# Editing a minibinder against a Cyclic-phosphate processing Receiver domain-containing protein

The target was a Cyclic-phosphate processing Receiver domain-containing protein from Actinomycetes, or possibly one domain of it: MTTVLIDDLRSFLDGRTAEVARTSAAGIVLLTGHRDRRIEELWLDHDLGGEDTIWPVVEVLERAAFAGHPYDIGVVNVHSANPVGAAKMVQALRHWSYRVRVVTGTAEVGMA

The starting design was a minibinder of 76 residues: SELYKLISEEELDKLEDEFYKAEGKEEEVIFKFLKKKFPKLSDKELQEIIDESGYEPPENFYYFLSKALKKAKELQ

In silico complex, binder last:
Amino acid sequence: MTTVLIDDLRSFLDGRTAEVARTSAAGIVLLTGHRDRRIEELWLDHDLGGEDTIWPVVEVLERAAFAGHPYDIGVVNVHSANPVGAAKMVQALRHWSYRVRVVTGTAEVGMA
Amino acid sequence: SELYKLISEEELDKLEDEFYKAEGKEEEVIFKFLKKKFPKLSDKELQEIIDESGYEPPENFYYFLSKALKKAKELQ
């Protein structure tokens, strides 16, 4: 089971094994390294510190789907305190038929 | 989706570069591309496609292009 988290500050509170990226650039490297392997859970935050956002990562996912070869992702969990940004991410990813879940609250991911 | 069949890789790369350099003129970039790709569509039809595709920053290139291409194909 492969879990990927792209979030500048937070980690899984239950200590589950996950590959973590703290920037969009690091997230792209992580994601493309899994191009030929299933990602069971992809957890995405919108704001990644400073001017950095998740949008370069979303673009990688969208280009793959546009080309007819979407990433093999069990579910994309959008967990962001930015409601406008989160809504736009959900809209874009669902347009490309990725399964997307909106995660509210801090039960699973937080500052540990 | 078969949208990738409507645009070559070279066209897509060039259009993406123009889009992200457009600095507020993203809709004009897509309008001009659609005009070249679908020469039978009128300027009015092309503008309606752009308006109905609903570009809203920070929307990325692929989402907007996908909606615009799909609508243009339906009208031709």

The site was mostly helical. Target Phe66 lay against binder Leu3, Tyr4, Ile7, Leu12, Tyr62, Leu65 and Leu69. Beside it were the target's charged Glu59, Glu62 and Arg63, the last forming salt bridges with binder helix 1. Binder helix 4 also reached target Gln91, His95 and Trp96, while the loop before it passed target Trp55 and Lys88.

All structures were predicted, and every verdict on binding was computed from them rather than measured. Each step was made on the best design so far, called the parent, and compared with it.

## Step 1: N60R/Y62N

Variant N60R/Y62N, modelled against the target, showed a large loss in affinity. In the binder's loop, Asn60 had hydrogen-bonded to target Glu62; Arg60 formed a salt bridge with it and lay against target Trp55 and Glu59. On helix 4, Tyr62 had spanned target Glu59, Glu62, Arg63 and Phe66, with a hydrogen bond to Arg63, whereas the smaller asparagine only rested against Glu62 and Arg63. Losing the ring may have outweighed the new charge pair, but the edits were not separated. Both were dropped.

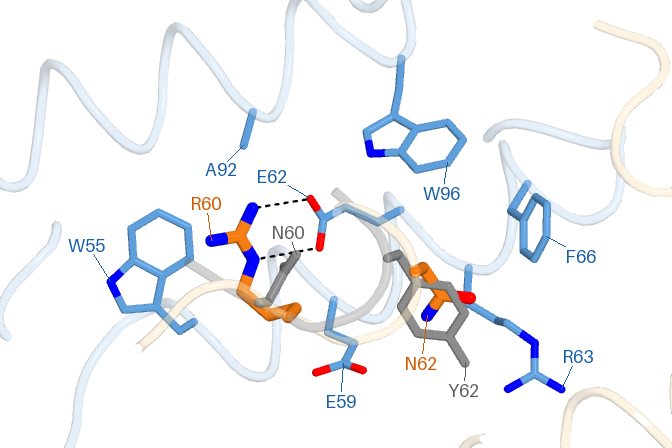
N60R/Y62N, with old side chains in gray, new ones in orange, and target residues including Trp55, Glu59, Glu62, Arg63 and Phe66 in blue. These views use one predicted model apiece and draw its polar contacts as dashes; the discussion ignores those that don't recur across predictions.

## Step 2: I7V/K70E

With I7V/K70E, the predicted affinity of the binder for the target rose. Valine at loop position 7 kept isoleucine's contact with target Phe66. On binder helix 4, Lys70 had only grazed target His95, and Glu70 found no lasting partner. Contact with target Trp55 passed from binder Pro58 to binder Glu59. These small shifts did not clearly explain the gain, and neither edit could be credited alone. This variant became the parent.

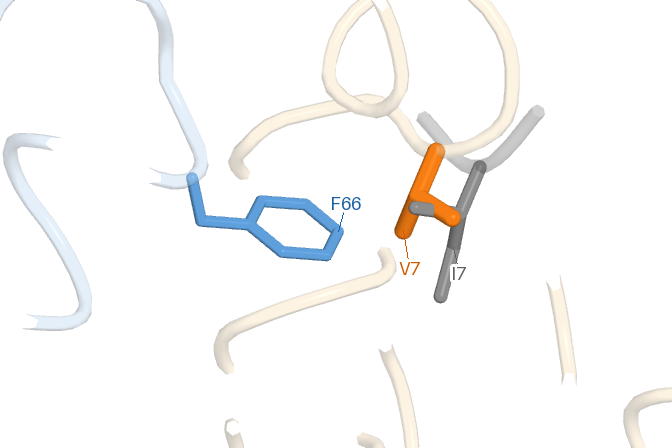
I7V beside target Phe66.

## Step 3: Y63W

Y63W was predicted to be a setback. Tyr63, on binder helix 4, had rested against target Gln91 and His95, and tryptophan kept only His95. Binder Tyr62 also lost touch with target Glu59, although binder Glu9 gained a salt bridge to target Arg63. The bulkier indole perhaps fitted less well beside Gln91. The parent was retained.

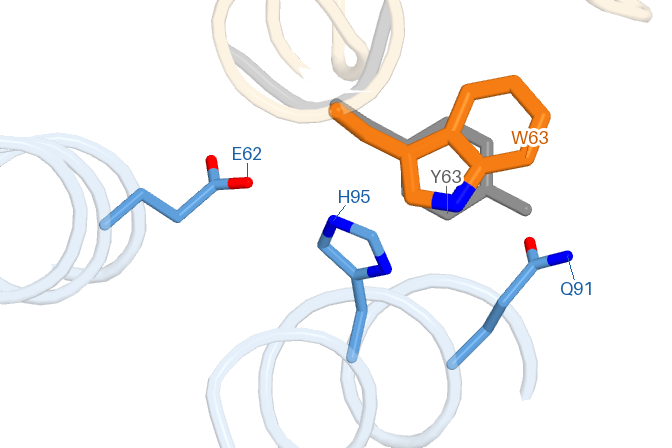
Y63W with target Glu62, Gln91 and His95.

## Step 4: P58D/Y63I

What P58D/Y63I produced in the model was weaker binding. Binder loop residue Pro58 had just brushed target Lys88, and Asp58 made a backbone hydrogen bond with it. Binder Ile63 kept target His95 but exchanged Gln91 for Ala92 and Trp96. Among other shifts, binder Val7 left target Phe66 and binder Glu59 left target Trp55. Replacing proline frees the backbone and might have unsettled the loop, though this step alone could not assign blame. Neither edit was kept.

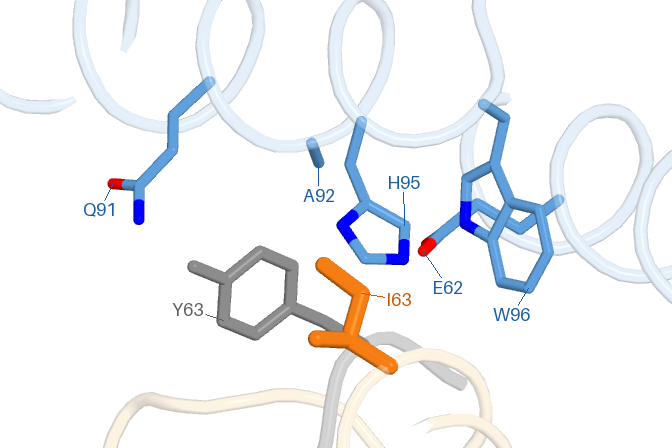
Y63I with target Glu62, Gln91, Ala92, His95 and Trp96.

## Step 5: D13Y/Y63L

Variant D13Y/Y63L came out with a loss in computed affinity. On binder helix 1, Asp13 had formed a salt bridge with target Arg63, whereas Tyr13 merely leaned against it. That arginine also lost its contact with binder Leu12 and its hydrogen bond with binder Tyr62. Leu63 preserved the old tyrosine's contacts with target Gln91 and His95, so the disturbance around Arg63 seemed the likelier cause, although neither edit was tested alone. The parent stood.

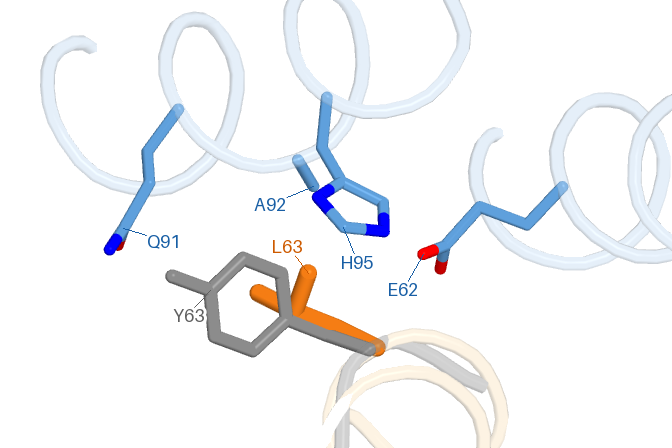
Y63L with target Glu62, Gln91, Ala92 and His95.

## Step 6: L65R

With L65R, predicted affinity fell sharply. Leu65, on binder helix 4, had been part of the nonpolar cluster around target Phe66. With arginine there, the binder could not be placed reliably on the target, so no new contacts could be read. A long, charged side chain probably suited that cluster poorly, since shielding a charge from water is costly. The edit was discarded.

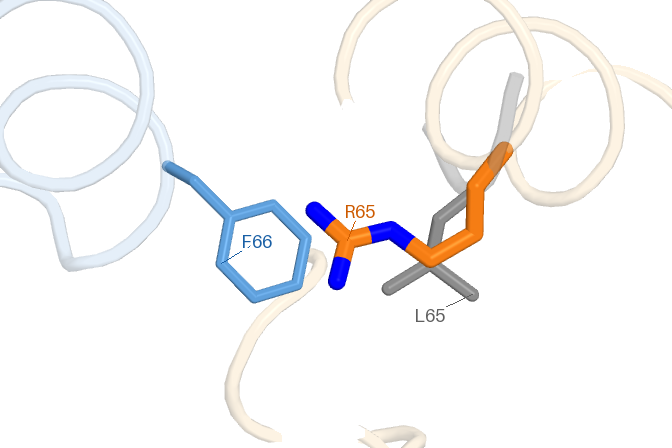
L65R with target Phe66.

## Step 7: Y4A/Y63W

Y4A/Y63W was likely a setback, according to the model. Binder loop residue Tyr4 had covered target Ala67 and Gly68, while Ala4 touched Phe66 and Ala67. Binder Trp63 again held target His95 without Gln91, and binder Val7 slipped off target Phe66. Because Y63W had already fared worse alone, the effect of trimming Tyr4 remained unclear, beyond its failure to rescue the tryptophan. The parent was unchanged.

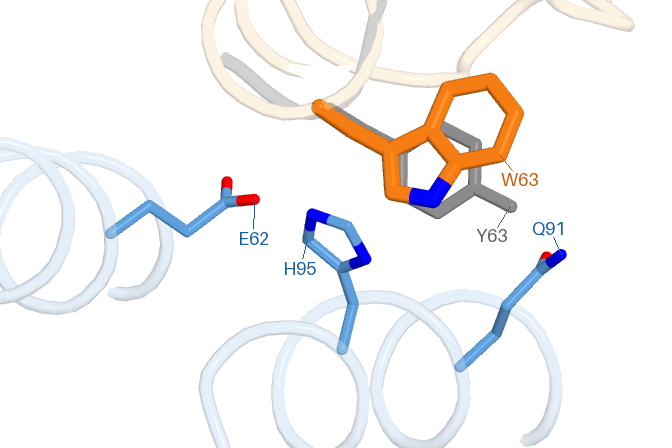
Y63W alongside target Glu62, Gln91 and His95.

## Step 8: Y63I

Y63I left predicted binding essentially unaltered. Isoleucine again traded target Gln91 for Ala92 and Trp96 while keeping His95. Binder Leu3 and Val7 lost contact with target Phe66 as binder Ser66 gained it. The new nonpolar contacts plausibly balanced those given up. The result also pointed to P58D, alone or in combination, as the liability in step 4. The parent kept Tyr63.

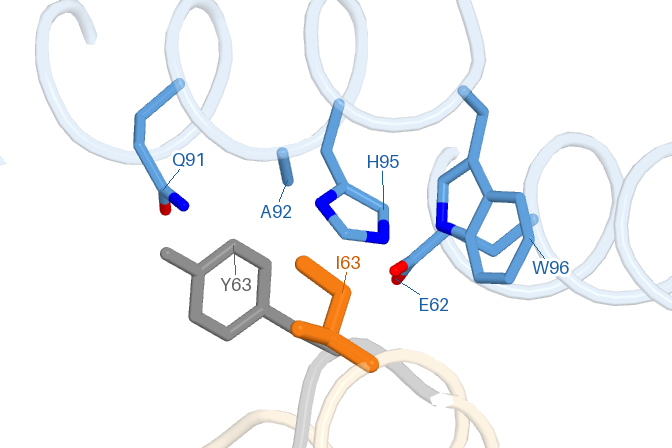
Y63I among target Glu62, Gln91, Ala92, His95 and Trp96.

## Step 9: Y62N/S66N

Variant Y62N/S66N showed a steep loss in modelled affinity. Both positions lay on binder helix 4, where Tyr62 had stretched from target Glu59 to Phe66, and Ser66 had hydrogen-bonded to target His95 and touched Trp96. No trustworthy arrangement of the complex emerged. Y62N had also featured in the large loss of step 1, which cast suspicion on it without clearing S66N. Neither was carried forward.

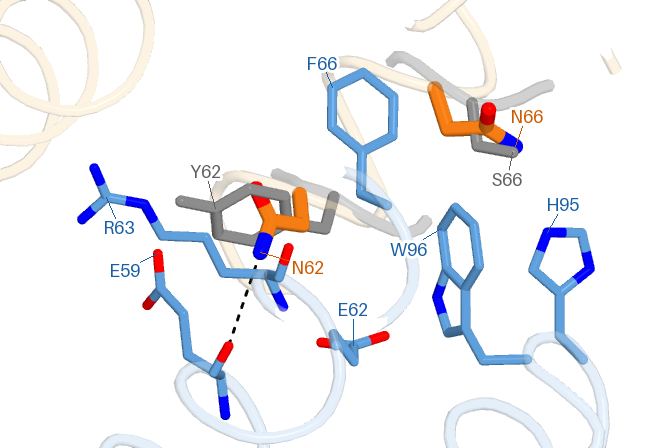
Y62N/S66N with target Glu59, Glu62, Arg63, Phe66, His95 and Trp96.

## Step 10: V7A/E59V

With V7A/E59V, the binder's computed affinity fell. In its loops, Val7 had touched target Phe66 and Glu59 had lain against target Trp55, but neither replacement held a stable contact. Binder Pro58 settled against target Trp55 and Lys88 instead. Alanine was probably too short to reach Phe66, though the cost could not be divided between the edits. Both were set aside.

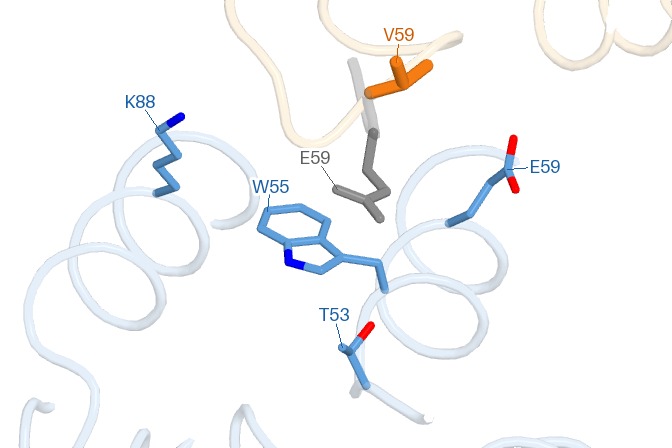
Binder edit E59V with target Thr53, Trp55, Glu59 and Lys88.

## Step 11: E59P

E59P was predicted to be a wash. The binder's Glu59 gave up its contact with target Trp55, and the proline only skimmed the target's own Glu59. Binder Glu9 gained a salt bridge to target Arg63. The loop glutamate thus seemed replaceable in this parent, suggesting that the previous loss came from V7A or from valine in particular at position 59. The parent remained.

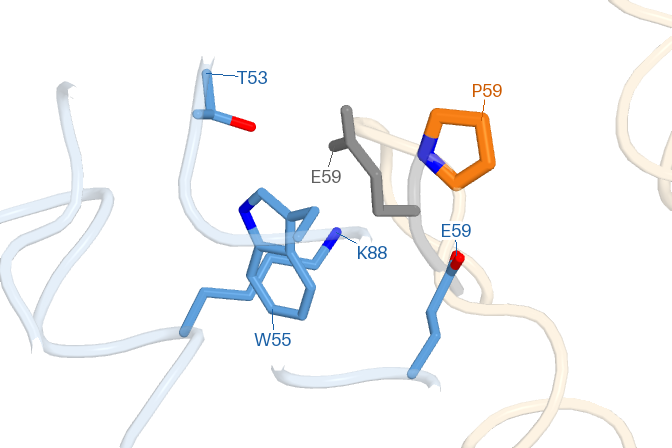
Binder edit E59P with target Thr53, Trp55, Glu59 and Lys88.

## Step 12: L12F

What L12F produced was much weaker predicted binding. Leu12, on binder helix 1, had fitted against both target Arg63 and Phe66, and phenylalanine kept only Phe66. Binder Val7 came away from Phe66, binder Pro58 replaced Glu59 against target Trp55, and binder Ser1 met target Trp96. Such scattered changes suggested that the larger ring crowded the cluster and shifted the binder. Leucine stayed.

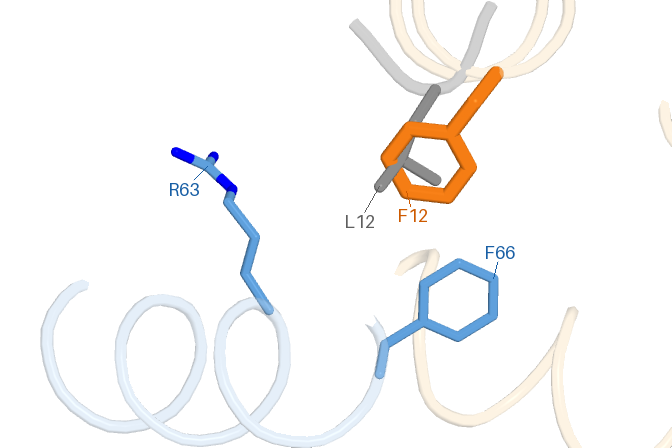
L12F with target Arg63 and Phe66.

## Step 13: Y62G

Variant Y62G, modelled against the target, suffered a large loss in affinity. Glycine removed the helix 4 side chain that had covered target Glu59, Glu62, Arg63 and Phe66, and the model gave no dependable placement for the binder. This time position 62 was tested alone. As with asparagine, the missing ring and hydroxyl offered a likely explanation, and glycine may also have loosened the helix. The parent was kept.

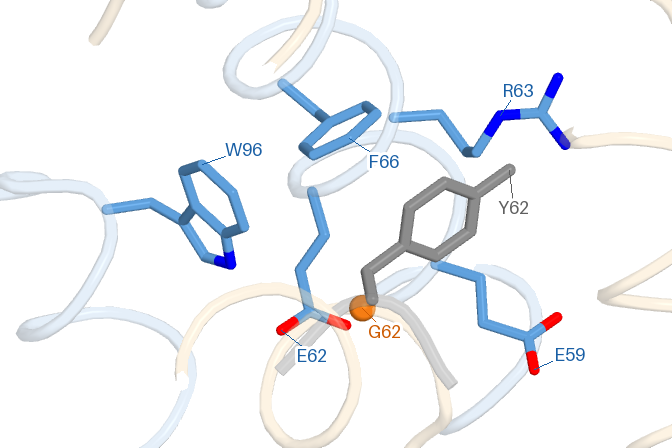
Y62G with target Glu59, Glu62, Arg63, Phe66 and Trp96.

## Step 14: E56Y/Y63Q

With E56Y/Y63Q, expected affinity dropped. Binder loop residue Glu56 had made glancing contact with target Lys88, and Tyr56 had no consistent partner. Binder Gln63 hydrogen-bonded to target Gln91 and stayed against His95, but neighbouring binder Tyr62 lost its hydrogen bond to target Arg63 and its contact with target Glu59. The new bond apparently did not make up for the losses, and neither edit could be singled out. Both were dropped.

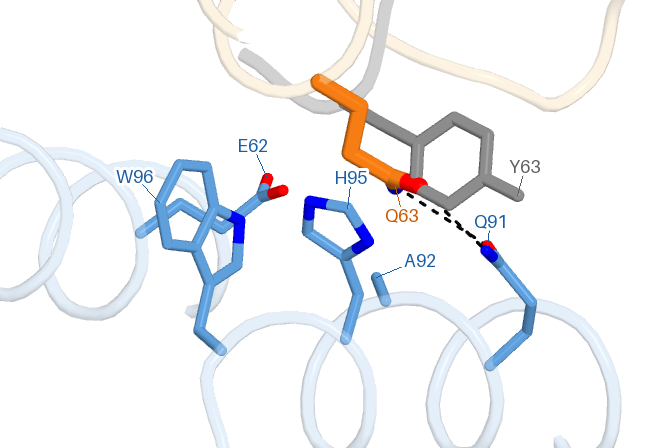
Y63Q with target Glu62, Gln91, Ala92, His95 and Trp96.

## Step 15: E56K

E56K was a setback in the prediction. Like the glutamate before it, binder Lys56 scarcely reached target Lys88, so the contacts did not explain the result. Charges act beyond touching distance, however, and the reversal may have turned attraction to Lys88 into repulsion. The edit was not adopted.

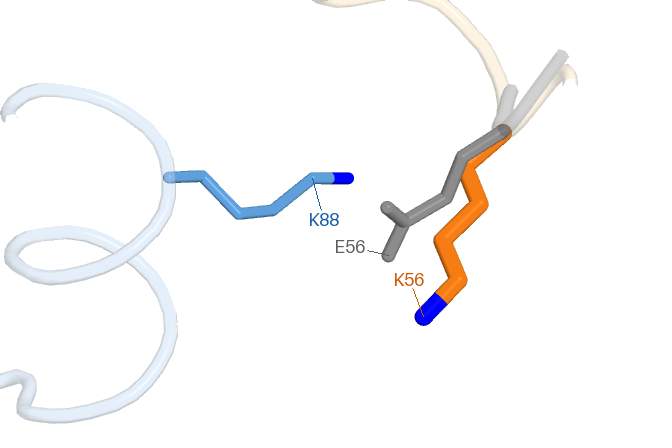
E56K with target Lys88.

## Step 16: Y4F

Y4F produced about the same modelled binding as the parent. Phenylalanine in this binder loop covered target Ala67 and Gly68 just as tyrosine had, although binder Tyr62 lost contact with target Glu59. The hydroxyl at position 4 therefore appeared to contribute little. The parent retained Tyr4.

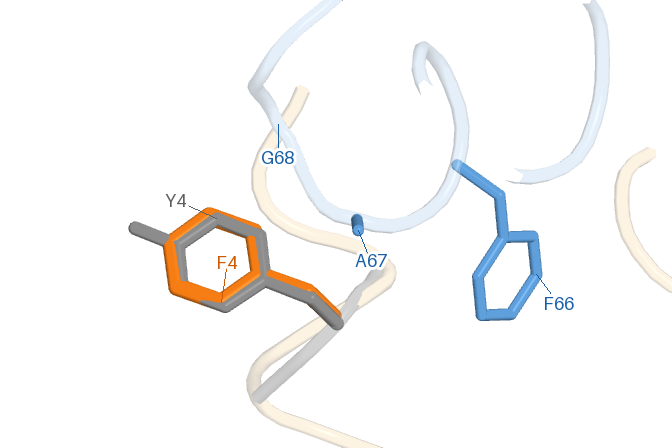
Y4F with target Phe66, Ala67 and Gly68.

## Step 17: E56D

Variant E56D showed a gain in predicted affinity. Where binder Glu56 had only brushed target Lys88, Asp56 made a backbone hydrogen bond with it, and binder Ser66 settled against target His95. Aspartate carries the same charge on a side chain one methylene shorter, which may have let the loop sit closer to the lysine. This variant became the parent.

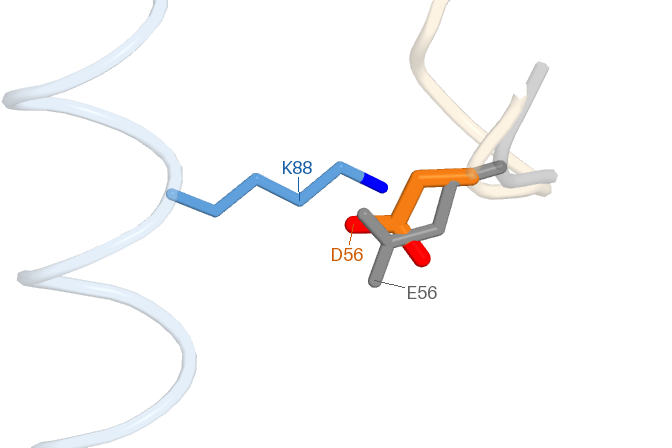
E56D with target Lys88.

## The resulting design: I7V/E56D/K70E

The best design overall was: SELYKLVSEEELDKLEDEFYKAEGKEEEVIFKFLKKKFPKLSDKELQEIIDESGYDPPENFYYFLSKALEKAKELQ

It was predicted to bind far better than the starting design, and its interface was modelled with confidence. Target Lys88 engaged both binder Asp56 and binder Glu59, the latter through a salt bridge and a backbone hydrogen bond.

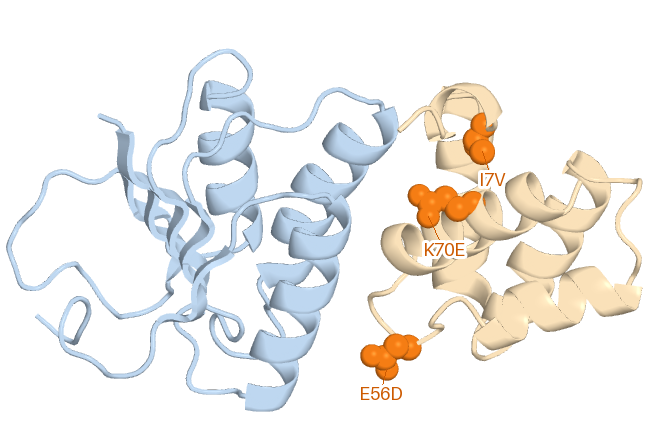
The whole final complex, with the target in pale blue, the binder in pale orange, and the side chains changed by I7V/E56D/K70E as orange spheres.

## What this target wants from a binder

The predictions favored a snug nonpolar cluster around target Phe66, built from binder Leu3, Val7, Leu12, Leu65 and Leu69. They also favored tyrosine at binder position 62, linking that cluster to target Glu59, Glu62 and Arg63. The changes most clearly to avoid were an aromatic ring at binder position 12, arginine at 65 and a small side chain at 62.

Around this core, the preferred design met the target's positive charges with acids: binder Asp13 and Glu16 at target Arg63, and binder Asp56 and Glu59 at target Lys88. At binder position 56, aspartate ranked above glutamate and lysine below it. Paired edits gave more tentative reasons to keep binder Asp13 and Pro58, and to go no smaller than valine at position 7.

Facing target His95, the favored design kept binder Ser66 and Tyr63; isoleucine served about as well at 63, while tryptophan did worse. Phenylalanine at binder position 4 and proline at 59 were tolerated where tested, but brought no predicted gain.